# Mutating a minibinder against a bacterial nucleotidyltransferase

The target, a bacterial nucleotidyltransferase or one domain of it: MIQIPQKEIEALCKKWKIDNLSLFGSALRKDFSEKSDVDLLFTFSKKVRYGFFELSKIQMELEKLLGRNVDLVSKKGIEASRNHLRREEILKSARVIYEER

The starting binder, a helical miniprotein of 78 residues: SRAEARRPAMIAIFNQKALGFSKEQLQKVREDVRKLIKEAEKKGMSKEEIDRRLFEIYEKHIELYYKEVEAAEAAAAQ

The site includes a target helix carrying Phe52, Phe53 and Met60, a strand running through Asp71 to Ser74, and nearby acidic residues such as Asp37 and Glu63. All structures and effects on binding here come from computation, not experiment. Each candidate is built from the working design, the best so far, and compared with it. Mutated residues are always the binder's.

## Lys47 to Trp

Q: Lys47, in the binder's third helix, rests on target Phe53 and forms a salt bridge with target Glu54. What happens with tryptophan there?

A: The mutation is predicted to weaken binding and is dropped. Tryptophan touches both residues but carries no charge, so the lost salt bridge is the likely cost.

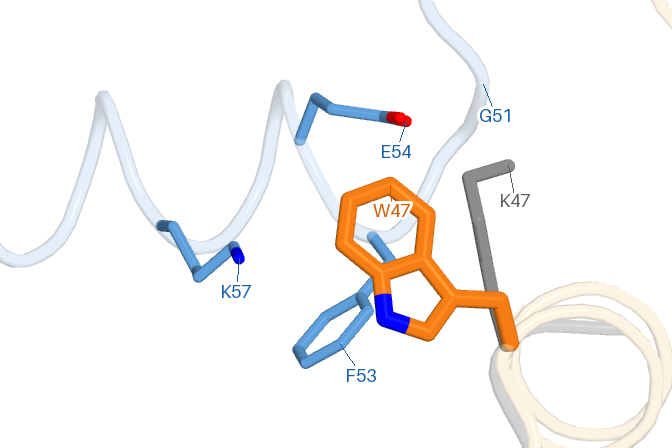
Lys47 to Trp near target Phe53 and Glu54, with the old side chain gray, the new one orange and target residues blue. In every panel, a dashed line is a polar contact in that particular model; a bond that most other predictions lack is treated as absent in the text.

## Ile37 to Phe

Q: Ile37, in the second helix, lies against target Phe53 and Met60. How does phenylalanine compare?

A: Binding is predicted to strengthen, and Phe37 joins the working design. The ring keeps both contacts and adds target Ser56 and Lys57, probably covering this helix face more fully.

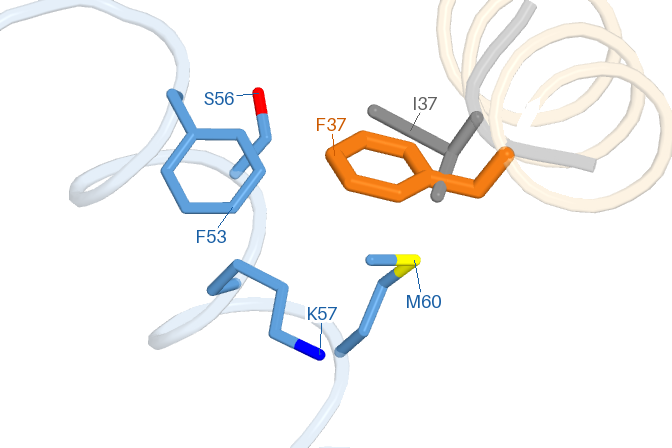
Ile37 to Phe with target Phe53, Ser56, Lys57 and Met60.

## Asn15 to Tyr

Q: Asn15, in the first helix, touches target Val73, Ser74 and Gly77 and hydrogen-bonds to Ser74, including its backbone. What does tyrosine do?

A: It is predicted to weaken binding, so asparagine stays. Tyrosine still bonds to Ser74 but loses the backbone bond and Val73. A bulky ring may sit poorly against this strand.

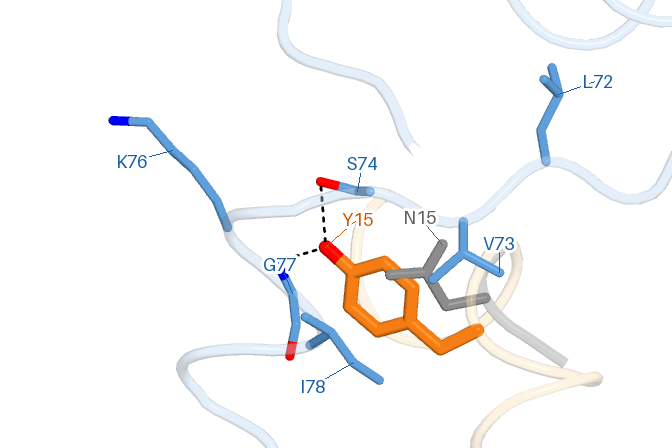
Asn15 to Tyr with target Val73, Ser74 and Gly77.

## Pro8 to Ala, Ile11 to Leu, Phe14 to Trp, Asp51 to Glu

Q: In the first helix, Pro8 has no lasting contact, Ile11 grazes target Ser74 and Gly77, and Phe14 meets target Leu55, Gln59 and Leu72. In the third, Asp51 hydrogen-bonds to the backbone of target Phe52 and Phe53. What if all four change?

A: Together they are predicted to strengthen binding, and all are carried forward. Trp14 adds target Phe52 and a hydrogen bond to the Leu72 backbone, which its ring NH can donate and phenylalanine cannot. Glu51 keeps the backbone bonds, while Ala8 and Leu11 touch little or nothing. Trp14 is a plausible contributor, but this candidate cannot assign credit.

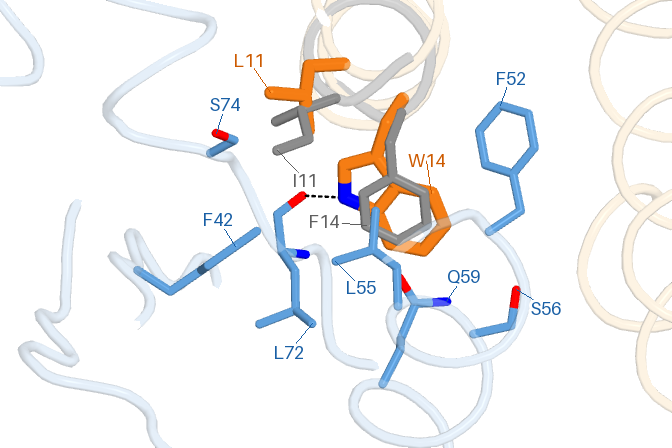
Phe14 to Trp and Ile11 to Leu with target Phe52, Leu55, Gln59 and Leu72.

## Asn15 to Ser, Lys17 to Asn, Lys23 to Tyr, Arg34 to Lys

Q: Asn15 holds target Val73 and Ser74, and Lys17 brushes target Gln59. In the second helix, Lys23 skims target Asp37 and Arg34 pairs with target Glu63. How does this set fare?

A: It is predicted to weaken binding greatly and is discarded. Ser15 keeps the Ser74 backbone bond, Asn17 makes no lasting contact, and Tyr23 only skims Asp37. Lys34 loses the salt bridge, a possible cause, though no mutation is isolated.

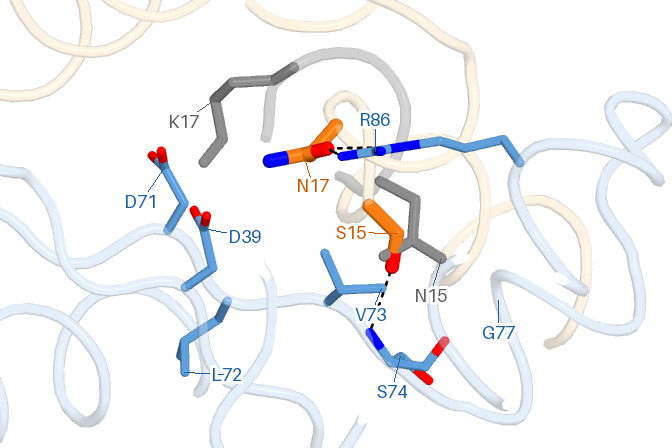
Asn15 to Ser and Lys17 to Asn with target Asp39, Val73 and Ser74.

## Asn15 to Tyr, alongside Trp14

Q: Asn15 still touches target Val73 and bonds to the Ser74 backbone. How does tyrosine fare with Trp14 next door?

A: Predicted binding weakens sharply, and asparagine remains. Tyrosine rests on target Ser74 and Gly77 without a hydrogen bond, and binder Trp14 loses target Gln59. The ring may disturb its neighbors' fit.

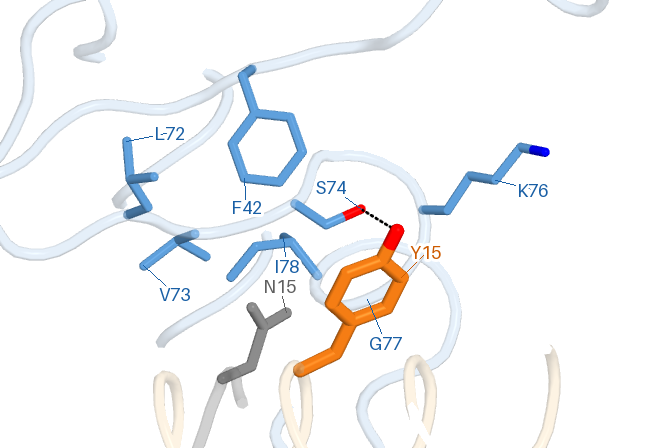
Asn15 to Tyr with target Val73, Ser74 and Gly77.

## Leu11 to Phe

Q: Leu11 lightly touches target Leu55, Ser74, Lys76 and Gly77. What does an aromatic ring change?

A: Predicted binding is about the same, so leucine stays. Phenylalanine settles against target Phe42, Phe44, Leu55 and Ser74, yet the extra packing brings no evident benefit.

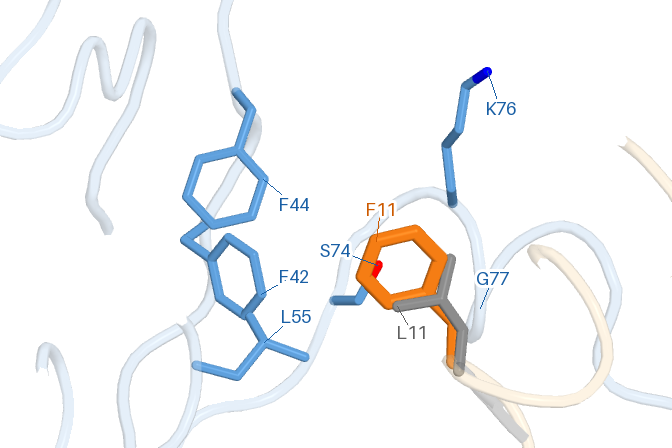
Leu11 to Phe with target Phe42, Phe44, Leu55 and Ser74.

## Gln27 to Asp

Q: Gln27, in the second helix, only just reaches target Asn69. What follows from a shorter, acidic side chain?

A: Little change in binding is predicted, and glutamine is kept. Aspartate hydrogen-bonds to Asn69, but such a bond may merely replace one with water.

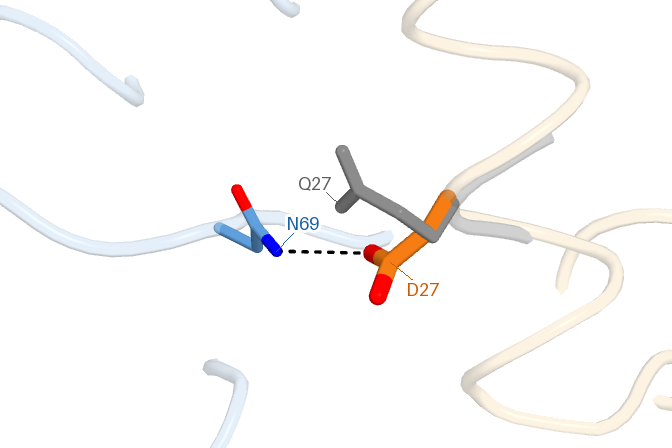
Gln27 to Asp with target Asn69.

## Glu51 to Asp

Q: Glu51 touches target Gly51 and Phe52 and bonds to the backbone of Phe52 and Phe53, close to the like-charged target Glu54. What if it reverts to aspartate?

A: The prediction is essentially unchanged, and Glu51 stays. Aspartate makes the same backbone bonds, so either acid seems able to cap the start of this target helix. The earlier four-mutation gain probably arose elsewhere.

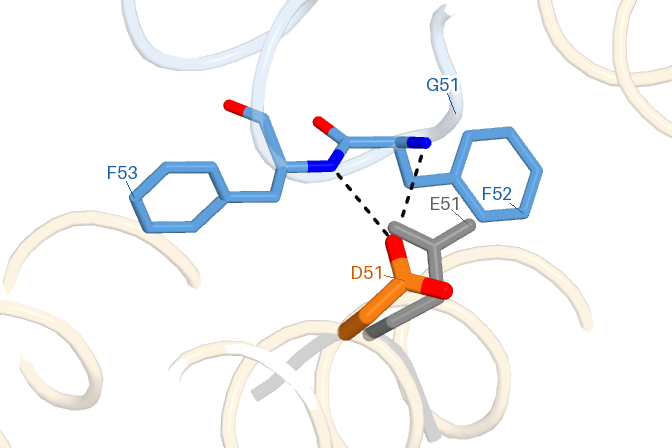
Glu51 to Asp with target Gly51, Phe52 and Phe53.

## Tyr58 to Glu

Q: Tyr58, in the third helix, lies on target Phe52 and hydrogen-bonds to target Ser56. What does glutamate do there?

A: It is predicted to weaken binding severely and is rejected. No reliable bound arrangement emerges, so new contacts cannot be read. Trading a ring for a charge beside Phe52 likely disrupts hydrophobic packing.

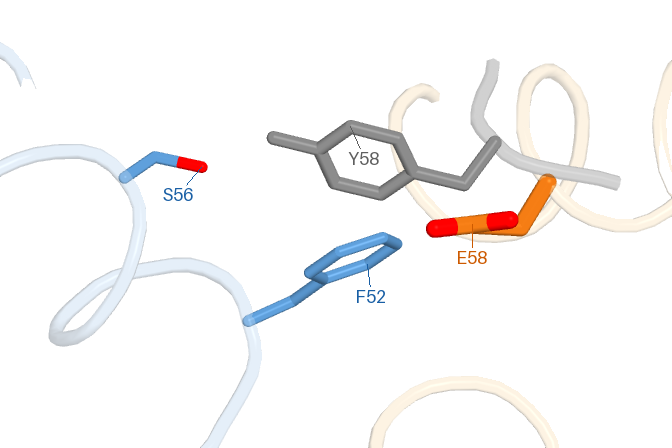
Tyr58 to Glu with target Phe52 and Ser56.

## Leu26 to Asp

Q: Leu26, in the second helix, makes glancing contact with target Asp71. How does aspartate compare?

A: Weaker binding is predicted, so leucine is retained. The new acid sits near target Asp37 and Asp71, which probably repel it, and binder Arg34 loses its salt bridge to target Glu63.

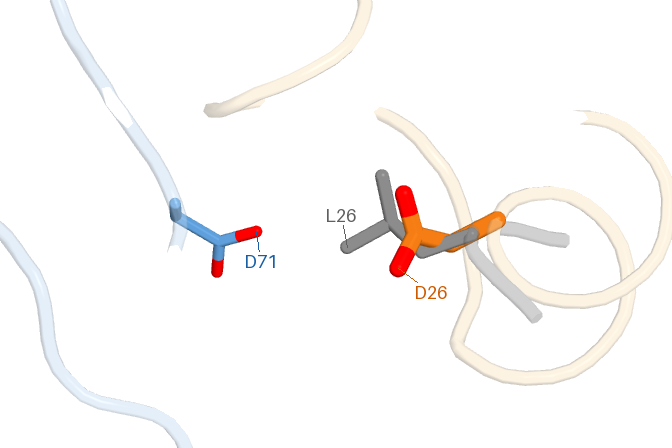
Leu26 to Asp with target Asp71.

## Gln27 to Arg, Phe37 to Val, Glu51 to Leu, Phe55 to Leu

Q: Gln27 grazes target Asn69, Phe37 spans target Phe53 to Met60, Glu51 caps that helix, and third-helix Phe55 rests on target Phe52. What is their joint effect?

A: The set is predicted to weaken binding drastically and is dropped. The binder's placement becomes uncertain. Losing two rings and the capping acid could explain this, but their shares are unknown.

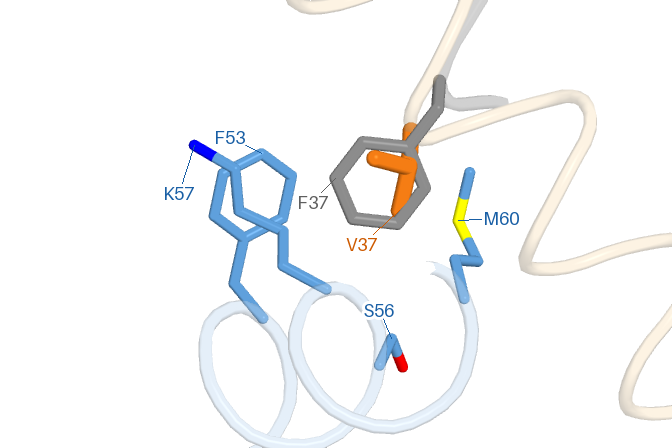
Phe37 to Val with target Phe53, Ser56, Lys57 and Met60.

## Met10 to Gln

Q: Met10, in the first helix, nestles against target Gly51, Phe52 and Leu55. What happens with similarly sized glutamine?

A: Binding is predicted to weaken greatly, and methionine stays. Glutamine keeps only Phe52, and binder Trp14 loses its bond to target Leu72. A polar amide seems ill suited to this greasy patch.

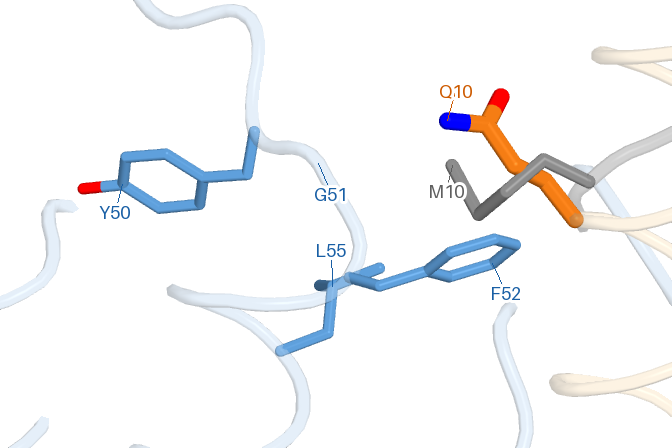
Met10 to Gln with target Gly51, Phe52 and Leu55.

## Glu51 to Arg

Q: Glu51 bonds to the backbone of target Phe52 and Phe53 while sitting near target Glu54. What does reversing its charge do?

A: The reversal is predicted to weaken binding substantially and is not kept. Arginine forms a salt bridge with Glu54 but loses the backbone bonds. Exposed NH groups at a helix start need an acceptor, which apparently matters more than the charge pair.

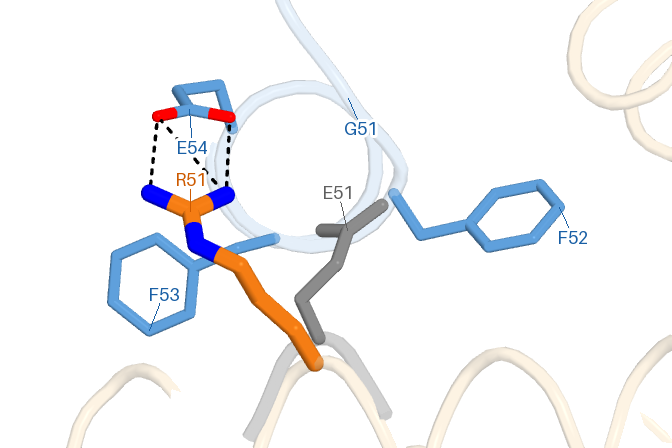
Glu51 to Arg with target Phe52, Phe53 and Glu54.

## Ile13 to Leu, Lys23 to Arg, Glu51 to Arg, Phe55 to Ile

Q: First-helix Ile13 and third-helix Phe55 touch target Phe52, Lys23 skims target Asp37, and Glu51 supplies the cap. How does this combination fare?

A: Much weaker binding is predicted, and the working design stands. The binder shifts, Leu13 loses Phe52 and Ile55 keeps it. Arg23 pairs with target Asp39 and Asp71, and Arg51 with Glu54, but the cap is gone. Arg51 alone was costly, so it may account for much of the loss.

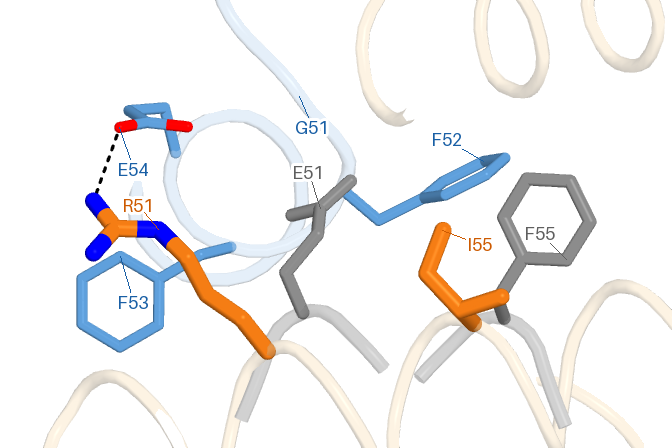
Glu51 to Arg and Phe55 to Ile with target Phe52, Phe53 and Glu54.

## Leu19 to Ala

Q: Leu19, in the first helix, touches target Phe24, Val73, Arg86 and Ile90, and its backbone hydrogen-bonds to Arg86. What does trimming it do?

A: The mutation is predicted to strengthen binding, and Ala19 enters the working design. Alanine keeps Val73 and the backbone bond, while binder Leu11 gains target Gly51 and Phe52. The helix may settle differently, though the contacts do not clearly explain the gain.

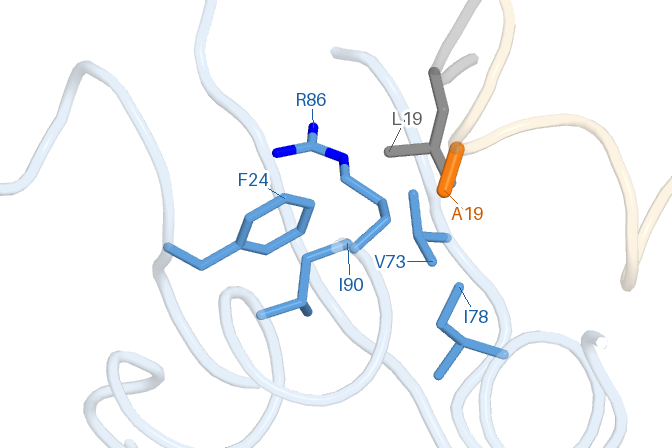
Leu19 to Ala with target Phe24, Val73, Arg86 and Ile90.

## Asn15 to Tyr, alongside Ala19

Q: Asn15 now simply rests on target Ser74. What does tyrosine do in this setting?

A: It is predicted to weaken binding greatly, so Asn15 stays. Tyrosine reaches target Phe42 and Leu55 as well as Ser74, while binder Gln16 loses target Ala80. Asparagine has no hydrogen bond to lose here, so bulk is the likelier common problem.

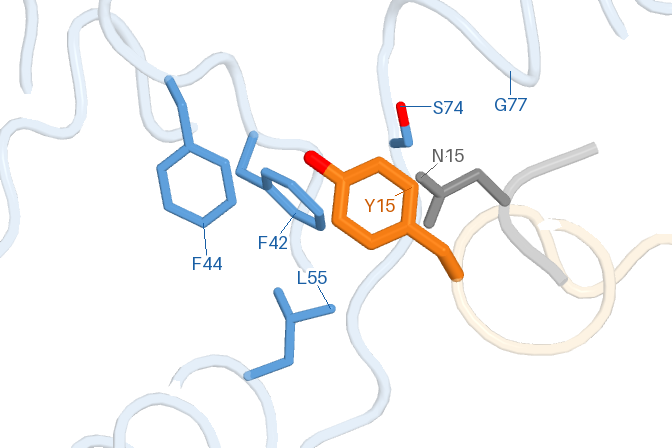
Asn15 to Tyr with target Phe42, Leu55 and Ser74.

## What this target wants

The best design overall: SRAEARRAAMLAIWNQKAAGFSKEQLQKVREDVRKLFKEAEKKGMSKEEIERRLFEIYEKHIELYYKEVEAAEAAAAQ

It carries Ala8, Leu11, Trp14, Ala19, Phe37 and Glu51. Its modelled interface is confident, and it is predicted to bind far more strongly than the starting binder.

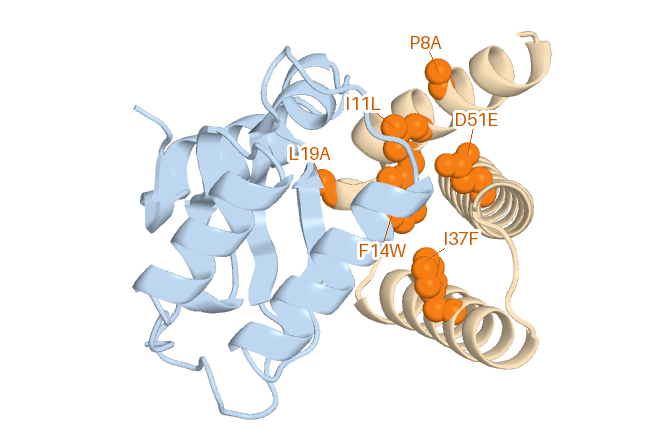
The final complex, with the target pale blue, the binder pale orange and side chains that differ from the start as orange spheres.

The predictions favor hydrophobic cover for target Phe52 and Phe53, supplied by binder Met10, Leu11, Trp14, Phe37, Ile50, Leu54 and Tyr58. They support a ring at binder position 37 and disfavor glutamine at 10 and glutamate at 58.

They also favor an acid over arginine at binder position 51, probably for helix capping, although those bonds are absent from the final model. Binder Lys47 pairs with target Glu54, while Lys23, Arg30 and Arg34 meet the acidic patch of target Asp37, Asp39, Glu63 and Asp71. Keep such positive charges, and avoid an acid at binder position 26.

Near target Val73 and Ser74, the predictions prefer compact side chains: asparagine over tyrosine at binder position 15, and alanine over leucine at 19.